The starting design was a 72-residue minibinder, modelled with its first and third helices lying against a response regulator from Cyanobacteriota. All the structures here, and every gain or loss in binding, came from computation and were not checked by experiment.

Target sequence: MYSNNRFPSHSISLQGLRVLVVDNHVDSCDLIALLLQPYGVEVKTASLAKQALELLVHWRPNALVSEIALPEVDGFALVQSVRTLTGRWGKRVPMIAVTAHVTEEMRQRALSSGFDQWLTKPLDLDEFIAVLVRSVIDQSPSRAIGFLTGQSLSLNYANIFQVYKTQHDRSKSSQL

Starting binder sequence: SNVSPTLENRFNRLKQILAKAKSKSSDPEQIKRIEEAQRLVDEKYDAYVKRPKISDSDFLIELIRIAKEAII

The two are predicted to dock like this:
């Protein structure tokens, strides 16, 4: 029972990571922000794609976690705007899609629209942490050194890799 | 960690998140799940404060898992 947390906050430090959470459900944003705080993550939230793009420009998050079903401008349009803006800067910011419904069409559309990773609701918190850390490491390998507290990089990386591999194998979305 | 808010402050924030989610929900089943989560996090917090068994941060993450199941 107590062993369900595969990423205790004392074994992974994400100090200085800036994560933008985009979801029109404020309580979901608040809960994710509270979850990430023990890891040292700074979180800002947006309920609309327009607000998210403003924060992208002025706050420069290291990663975005976005619901697809957003009002007005949805997550598919958001990710394309993010790619256009960050592409002008010569950067790629990891984007993780979160959605309540999983169809093969939705999965393919999310990946082809420019999301780096895909997670389903109800959100598995261990899987969420693993996917977030992996996405940031893949875009900035030097940042991986700063994520560890009291443990070797190889030990924490093995834990992250195992959770990531389980998600990757189960989804059959091994699109690199 | 060098700088963590006290467990009490973070627990109070979690209670605020649950209360806000309950007041905003129009789904009777979700309201029931949130009320169960509120009761359970209070019980676990009272027990933990009397006899801490893990770090405060890891305990908070356990409470967040309970709240997540009711809200997300």
């Amino acid at each position: 029972m107590y062993s369900n947390n595969r990423f205790p906050s004392h074994s992974i430090s994400l100090q200085g990571l800036r994560v933008l959470v985009v979801d029109n459900h404020v309580d979901s944003c608040d809960l994710i922000a509270l979850l990430l705080q023990p890891y040292g993550v700074e979180v800002k939230t947006a309920s609309l794609a327009k607000q998210a793009l403003e924060l992208l420009v002025h706050w420069r998050p290291n990663a975005l976690v976005s619901e697809i079903a957003l009002p007005e401008v949805d997550g598919f349009a958001l990710v394309q705007s993010v790619r256009t803006l960050t592409g002008r800067w010569g950067k790629r910011v990891p984007m993780i899609a979160v959605t309540a419904h999983v169809t093969e069409e939705m999965r393919q559309r999310a990946l082809s629209s420019g999301f780096d990773q895909w997670l389903t609701k109800p959100l598995d918190l261990d899987e969420f942490i693993a996917v977030l850390v992996r996405s940031v490491i893949d875009q900035s390998p030097s940042r991986a050194i700063g994520f560890l507290t009291g443990q070797s990089l190889s030990l924490n990386y093995a834990n992250i890799f195992q959770v990531y591999k389980t998600q990757h194998d189960r989804s059959k979305s091994s699109q690199l | 960690s060098n700088v963590s808010p006290t467990l009490e402050n973070r627990f109070n924030r979690l209670k605020q998140i649950l209360a806000k989610a309950k007041s905003k929900s129009s789904d009777p089943e979700q309201i029931k799940r949130i009320e169960e989560a509120q009761r359970l996090v209070d019980e676990k917090y009272d027990a933990y404060v009397k006899r801490p068994k893990i770090s405060d941060s890891d305990f908070l993450i356990e409470l967040i898992r309970i709240a997540k199941e009711a809200i997300i």

At the centre of the site, the binder's Leu14, Ile17 and Ile64 covered a hydrophobic patch formed by the target's Leu31, Leu34 and Leu35. Charged residues flanked it. On the binder's first helix, Arg13 and Lys20 made salt bridges with the target's Asp30, and on the third, Arg65 paired with the target's Asp126. The binder's Asp58 met the target around Pro8, while its Lys68 reached the target loop carrying Leu123.

## Variant 1: L14A

The binder's Leu14, on the first helix, rested against the target's Leu34, and L14A cut it back to a methyl group. The predicted effect on binding was unfavorable, so the starting design stayed. The variant could not be placed reliably on the target. Alanine was probably too short to cover that part of the leucine patch.

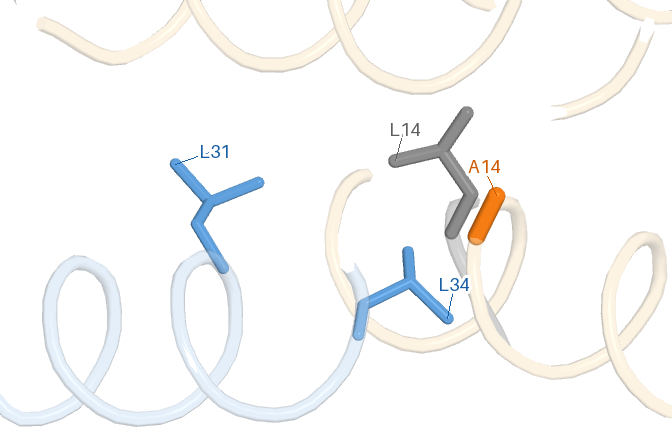
L14A beside the target's Leu31 and Leu34, with the old side chain in gray, the new one in orange and target residues in blue. Throughout, dashed lines are the polar contacts of just the one model drawn; the text follows the consensus of the predictions, so the two can differ.

## Variant 2: R13E

R13E reversed the charge of the binder's Arg13, the first-helix partner of the target's Asp30. Once the mutation was made, the modelled interaction was undermined, and the variant was set aside. No dependable binding arrangement emerged. The likely cause was that a pair of opposite charges had become two carboxylates that repel each other.

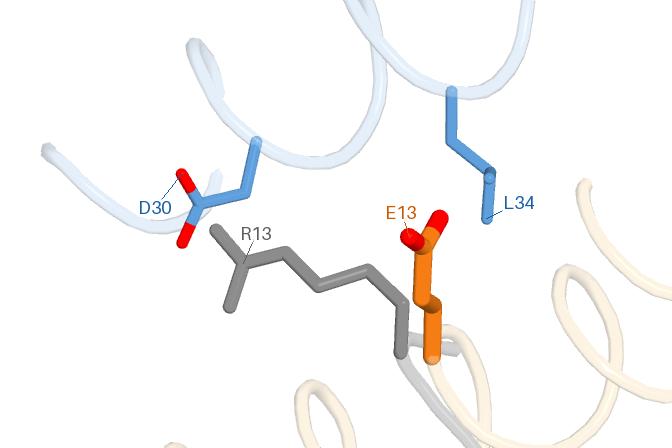
R13E with the target's Asp30 and Leu34.

## Variant 3: K53T

Lys53 sat in a binder loop and had no lasting contact with the target. K53T replaced it with a small, uncharged threonine. Predicted affinity turned out much higher, making this the best design so far. Thr53 had no consistent partner on the target either, so the contacts did not explain the gain. An effect on the loop's shape or the binder's overall charge was possible.

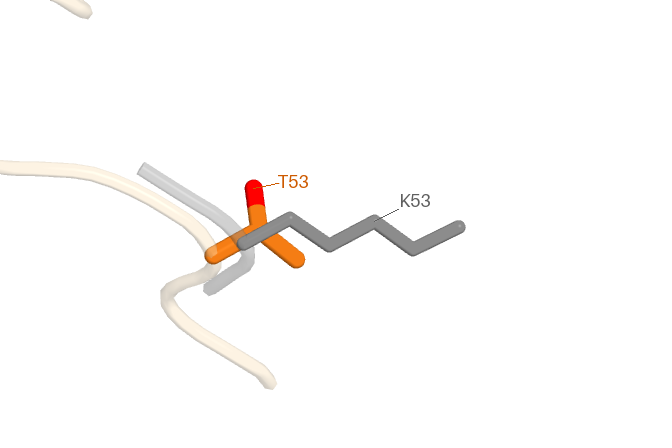
K53T, with no target residue near enough to be drawn.

## Variant 4: R65S

On the binder's third helix, Arg65 formed a salt bridge with the target's Asp126, and R65S put a serine there. The variant's computed affinity was far lower than that of the best design so far, and it was dropped. Its position on the target was uncertain. Serine, short and neutral, presumably could not replace arginine's reach or charge.

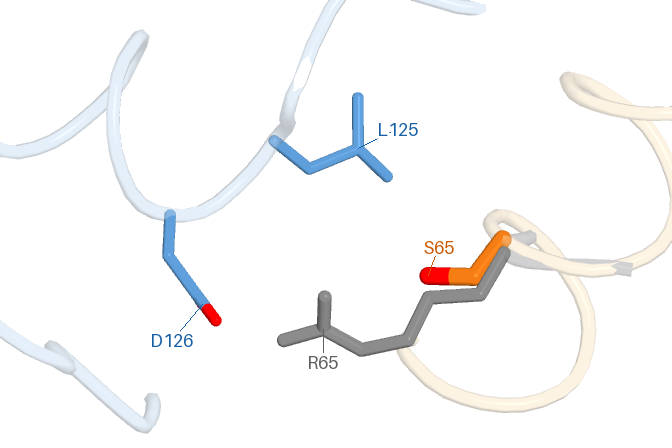
R65S laid onto the earlier design's pose, near the target's Leu125 and Asp126.

## Variant 5: L60Y

Leu60, on the binder's third helix, only grazed the target's Leu34 and Pro38. L60Y introduced a larger, aromatic side chain. The binder's predicted hold became much looser, so leucine stayed.

Tyr60 did settle against both target residues, and the binder's Ile17 gained contact with the target's Leu34. But the binder's Arg10 shifted its packing from the target's Leu34 and Gln37 to Pro38, and its Arg13 lost the salt bridge to the target's Asp30. The ring may have made room for itself at the first helix's expense.

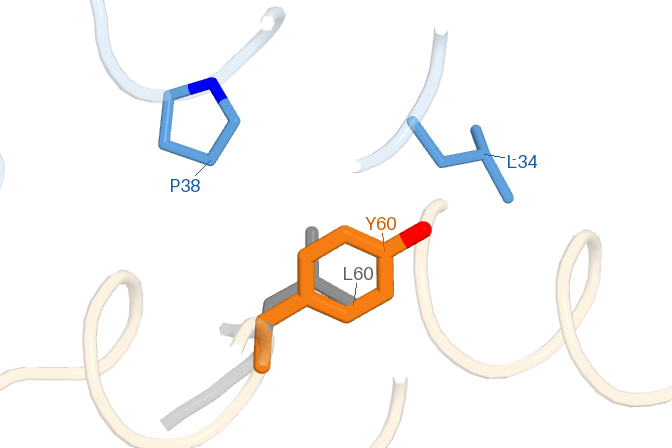
L60Y next to the target's Leu34 and Pro38.

## Variant 6: I72A

The binder's C-terminal residue, Ile72, lay against the target's Ser28, Leu31 and Lys121. I72A shortened it to alanine. The computed effect on binding was strongly unfavorable, and the mutation was not kept. No well-defined complex was predicted, which suggested that hydrophobic bulk here helped anchor the end of the chain.

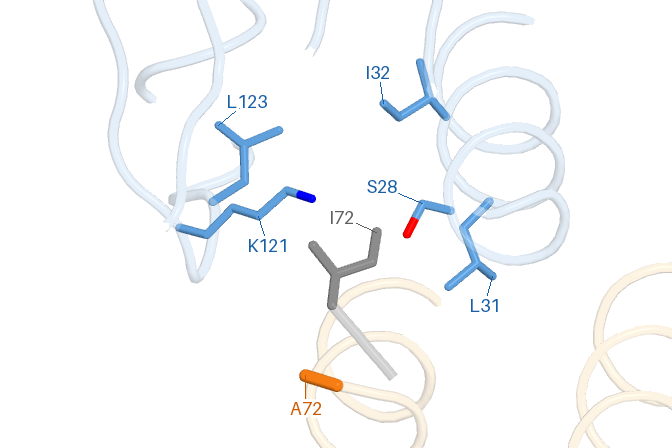
I72A among the target's Ser28, Leu31, Ile32, Lys121 and Leu123.

## Variant 7: K20G

In the best design so far, Lys20 on the binder's first helix only brushed the target's Val26, Asp27 and Asp30. K20G removed its side chain altogether. With that change, the predicted interaction was strengthened, and K20G was carried forward alongside K53T.

Gly20 made just a glancing contact with the target's Asp27, so no new interaction accounted for the gain. Glycine usually costs a helix some stability, but losing a long, loosely engaged side chain may have let this one sit more comfortably on the target.

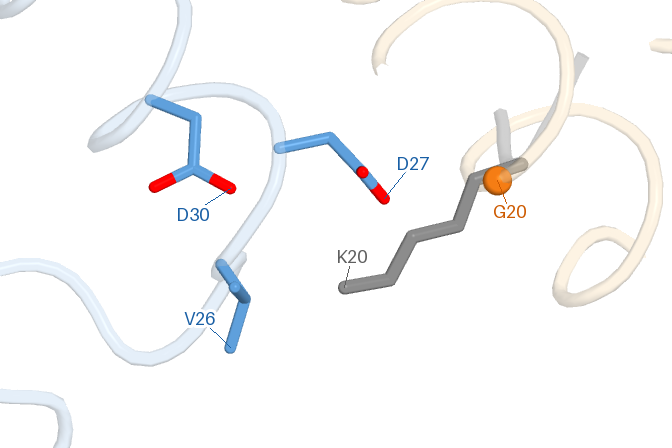
K20G opposite the target's Val26, Asp27 and Asp30.

## Variant 8: R13M

The binder's Arg13 was now both paired with the target's Asp30 and leaning on its Leu34. R13M kept a long side chain but removed the charge. Modelled affinity came out far lower, and arginine was retained. The variant had no trustworthy placement. Taken with R13E, this suggested that the position needed a positive partner for the target's Asp30, and that merely avoiding repulsion was not enough.

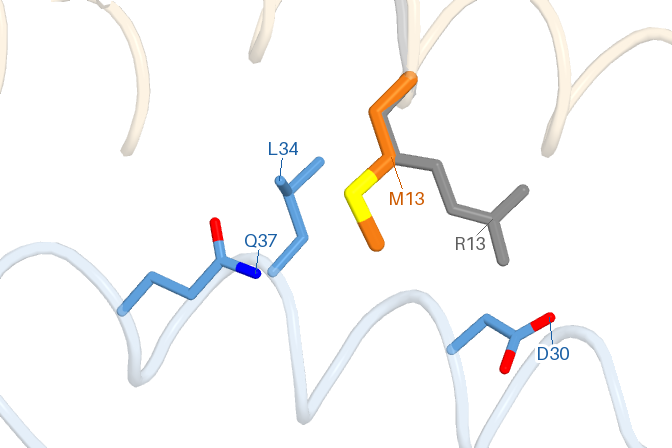
R13M laid onto the earlier design's pose, with the target's Asp30, Leu34 and Gln37.

## Variant 9: E62R

Glu62, on the binder's third helix, touched the target's Met1. E62R switched it from negative to positive. Against the best design so far, this variant had much lower predicted affinity and was discarded.

Arg62 found no stable partner on the target. The binder's Arg65 gained contact with the target's Leu125, but its Ser57 came off the target's Pro38, and its Asp58 lost both the target's Pro8 and a hydrogen bond to the Ser9 backbone. The new side chain seemed to unsettle the beginning of the third helix.

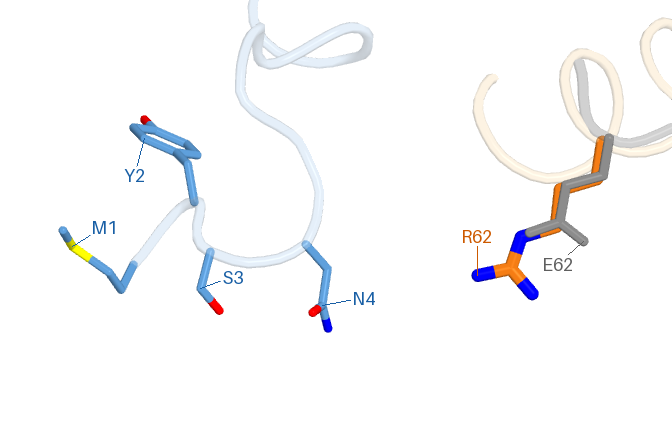
E62R near the target's Met1, Tyr2, Ser3 and Asn4.

## Variant 10: L60Y with Gly20 present

L60Y was next made in the design carrying K20G, where the binder's Leu60 still only skimmed the target's Leu34 and Pro38. The modelled grip on the target was far looser, and the mutation was left behind.

Tyr60 pressed against both residues and hydrogen-bonded to the backbone of the target's Leu34. Meanwhile, the binder's Arg10 lost its packing against the target's Leu34 and Gln37, and its Ser57 lost the target's Pro38. In both backgrounds, tyrosine gained contacts while other residues gave theirs up, which pointed to crowding.

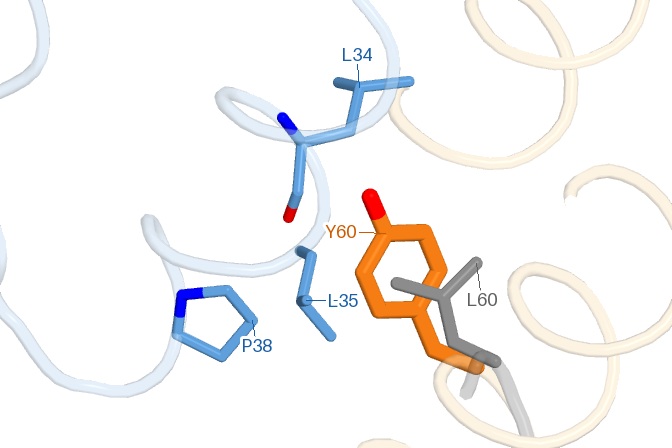
L60Y with the target's Leu34, Leu35 and Pro38.

## Variant 11: A21P

Ala21, on the binder's first helix, sat against the target's Asp27. A21P exchanged it for proline. The effect on binding was predicted to be highly unfavorable, so alanine remained. Pro21 kept the same contact, and the binder's Ile17 even gained one with the target's Leu31, leaving the loss unexplained by contacts. Proline lacks the backbone NH that a helix uses for hydrogen bonding, so strain within the binder was a plausible cause.

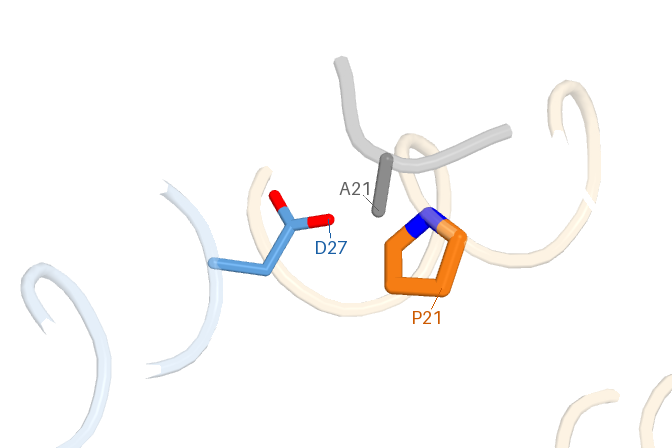
A21P beside the target's Asp27.

## Variant 12: I17H

Ile17, on the binder's first helix, nestled against the target's Asp30 and Leu34. I17H swapped it for a polar ring. Once histidine was in place, the computed interaction was badly weakened, and the variant was dropped. It gave no convincing arrangement on the target. Histidine probably matched the leucine patch poorly in both shape and polarity.

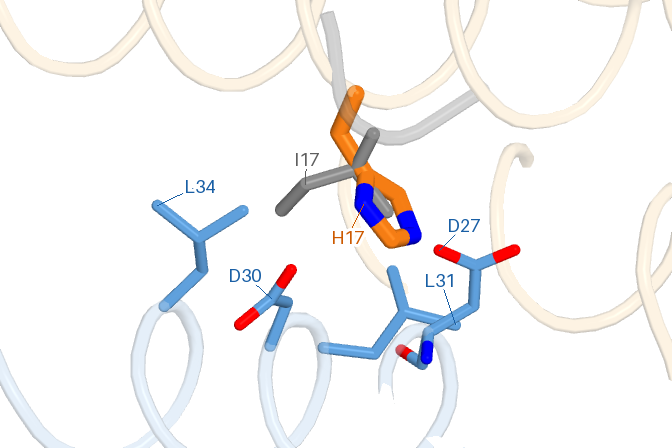
I17H facing the target's Asp27, Asp30, Leu31 and Leu34.

## Variant 13: R65K

R65K exchanged the binder's Arg65, partner of the target's Asp126, for another positive residue. Predicted affinity proved much lower, and arginine stayed.

Lys65 preserved the salt bridge, and the binder's Ile17 picked up the target's Leu31. However, the binder's Arg10 lost its hydrogen bond to the target's Gln37, and its Ser57 and Asp58 came away from the target's Pro38 and Pro8, respectively. With both serine and lysine disfavored, arginine's length and broad guanidinium group appeared to matter beyond charge alone.

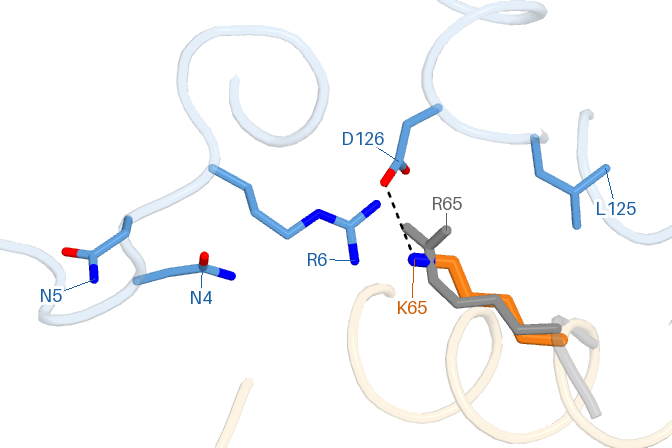
R65K with the target's Asn4, Asn5, Arg6, Leu125 and Asp126.

## Variant 14: I71V

Ile71, at the end of the binder's third helix, contacted the target's Asp27. I71V trimmed it by one carbon. The variant's expected affinity was similar to that of the best design so far, and it was not adopted. Val71 touched the target's Asp27 and Leu31, the binder's Ile17 also reached that leucine, and its Glu62 hydrogen-bonded to the backbone of the target's Asn5. The position seemed to accept either branched side chain, with no clear benefit from the added contacts.

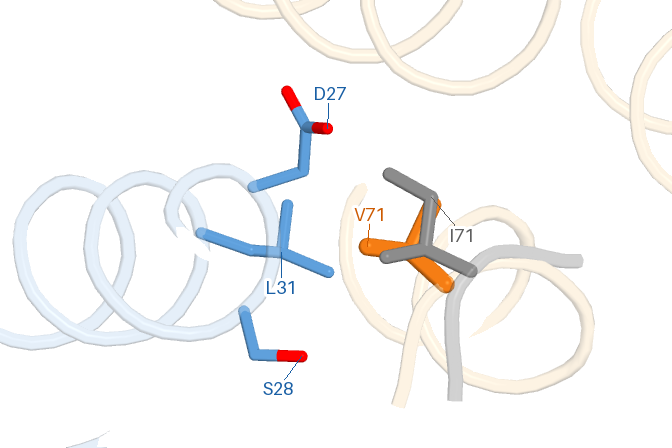
I71V near the target's Asp27, Ser28 and Leu31.

## Variant 15: D58N

Asp58, early in the binder's third helix, lay against the target's Pro8 and hydrogen-bonded to the backbone of its Ser9. D58N substituted a neutral amide of similar size. The predicted hold loosened sharply, so aspartate was kept.

Asn58 made only faint contact with the target's Pro8 and His10, and the binder's Ser57 lost the target's Pro38. A carboxylate is a stronger hydrogen-bond acceptor than an amide, which may explain why the backbone bond disappeared.

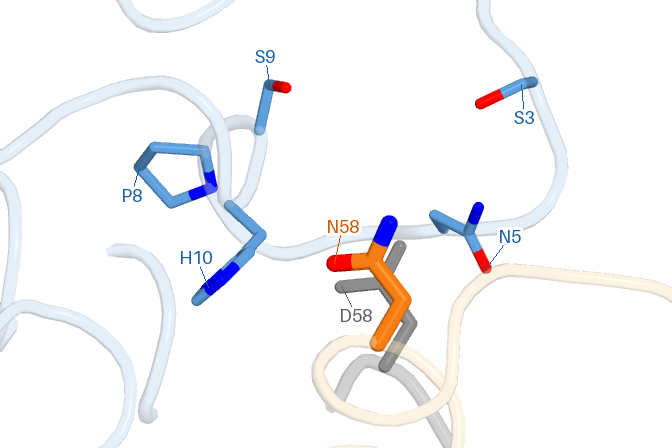
D58N among the target's Ser3, Asn5, Pro8, Ser9 and His10.

## Variant 16: I72L

In the best design so far, the binder's Ile72 had only slight contact with the target's Ser28 and Lys121. I72L kept its size but moved the branch one carbon farther from the backbone. The computed effect on binding was favorable, and I72L joined K53T and K20G.

Leu72 tucked against the target's Ser28, Leu31, Ile32 and Leu123, and made a backbone-to-backbone hydrogen bond with the last of these. The binder's Ile17 gained the target's Leu31, its Arg65 gained the target's Leu125, and its Ile71 backbone bonded to the target's Ser28, although its Ser57 left the target's Pro38. Read alongside I72A, this suggested that the site rewarded hydrophobic bulk of a particular shape.

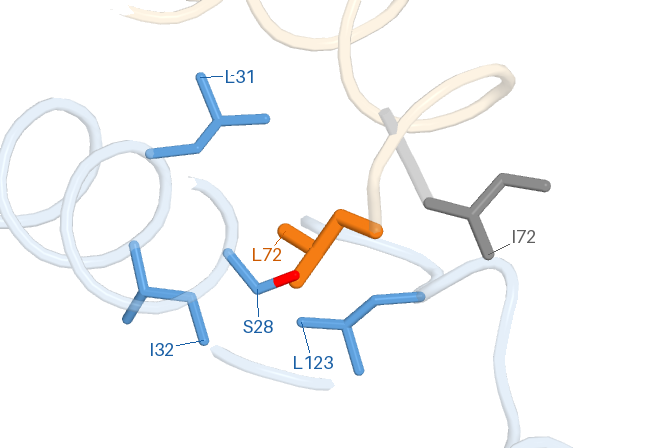
I72L with the target's Ser28, Leu31, Ile32 and Leu123.

## Variant 17: I64V

Ile64, on the binder's third helix, sat among the target's Leu31, Leu34, Leu35 and Leu125. I64V made it slightly smaller. After the mutation, the predicted interaction was about as strong as before, and isoleucine stayed. Val64 reached the same leucines, though the binder's Lys68 no longer rested on the target's Leu123. Valine was apparently large enough to cover the patch.

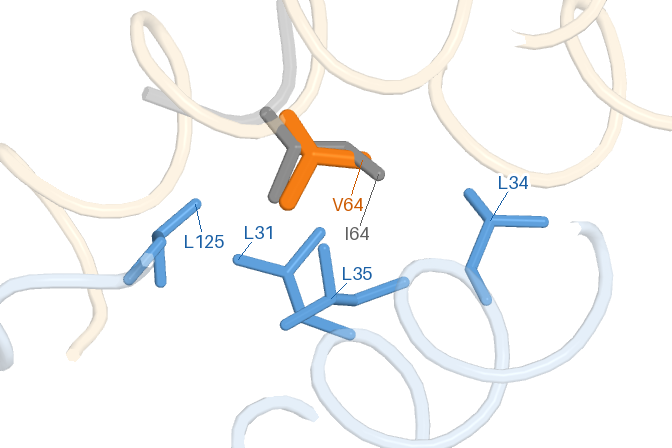
I64V amid the target's Leu31, Leu34, Leu35 and Leu125.

## Variant 18: K68R

Lys68, on the binder's third helix, lay along the target's Leu123 and Leu125 and hydrogen-bonded to the Leu123 backbone. K68R replaced it with arginine. Computed affinity turned out essentially unchanged, and the mutation was not carried forward. Arg68 kept both the bond and the packing with the target's Leu123 but lost its Leu125. Either long hydrogen-bond donor seemed able to do the job.

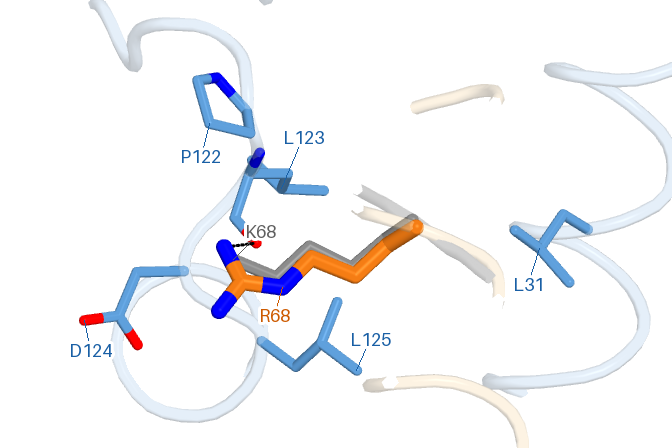
K68R beside the target's Leu31, Pro122, Leu123, Asp124 and Leu125.

## The final design

The best design overall combined K20G, K53T and I72L. It was predicted to bind far better than the starting design, and its interface was modelled with confidence.

Final binder sequence: SNVSPTLENRFNRLKQILAGAKSKSSDPEQIKRIEEAQRLVDEKYDAYVKRPTISDSDFLIELIRIAKEAIL

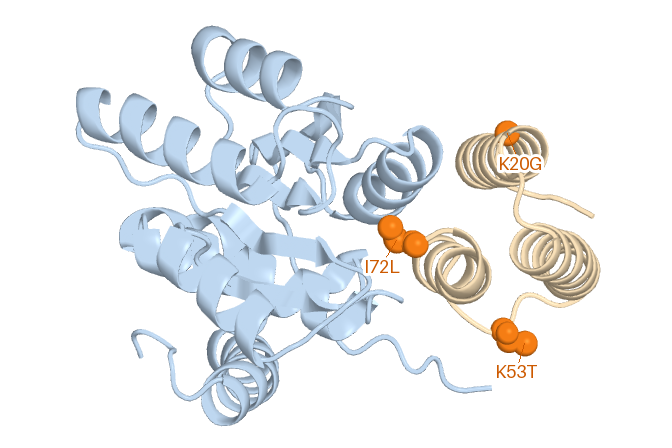
The whole final complex, with the target in pale blue, the binder in pale orange and the side chains that differ from the start as orange spheres.

## What this target wants from a binder

The predictions favored aliphatic side chains over the target's Leu31, Leu34, Leu35 and Leu125. On the binder, that meant leucine at 14, isoleucine at 17, and isoleucine or valine at 64 and 71. At position 72, leucine did best of the residues tried, reaching the target's Ile32 and Leu123.

Around that centre, they favored specific polar partners: binder Arg13 for the target's Asp30, binder Arg65 for the target's Asp126, and binder Asp58 near the target's Asn5 and Pro8. Either lysine or arginine at 68 served the backbone of the target's Leu123. Glycine at binder position 20 and threonine at 53 were both preferred to lysine, for reasons the contacts left open.

The modelled results argued against shrinking binder positions 14 or 72 to alanine, removing the charge at 13 or 58, and replacing Arg65, even with lysine. They also disfavored histidine at 17, proline at 21, tyrosine at 60 and arginine at 62. Added contacts did not by themselves improve predicted binding, particularly when they displaced those of the surrounding residues.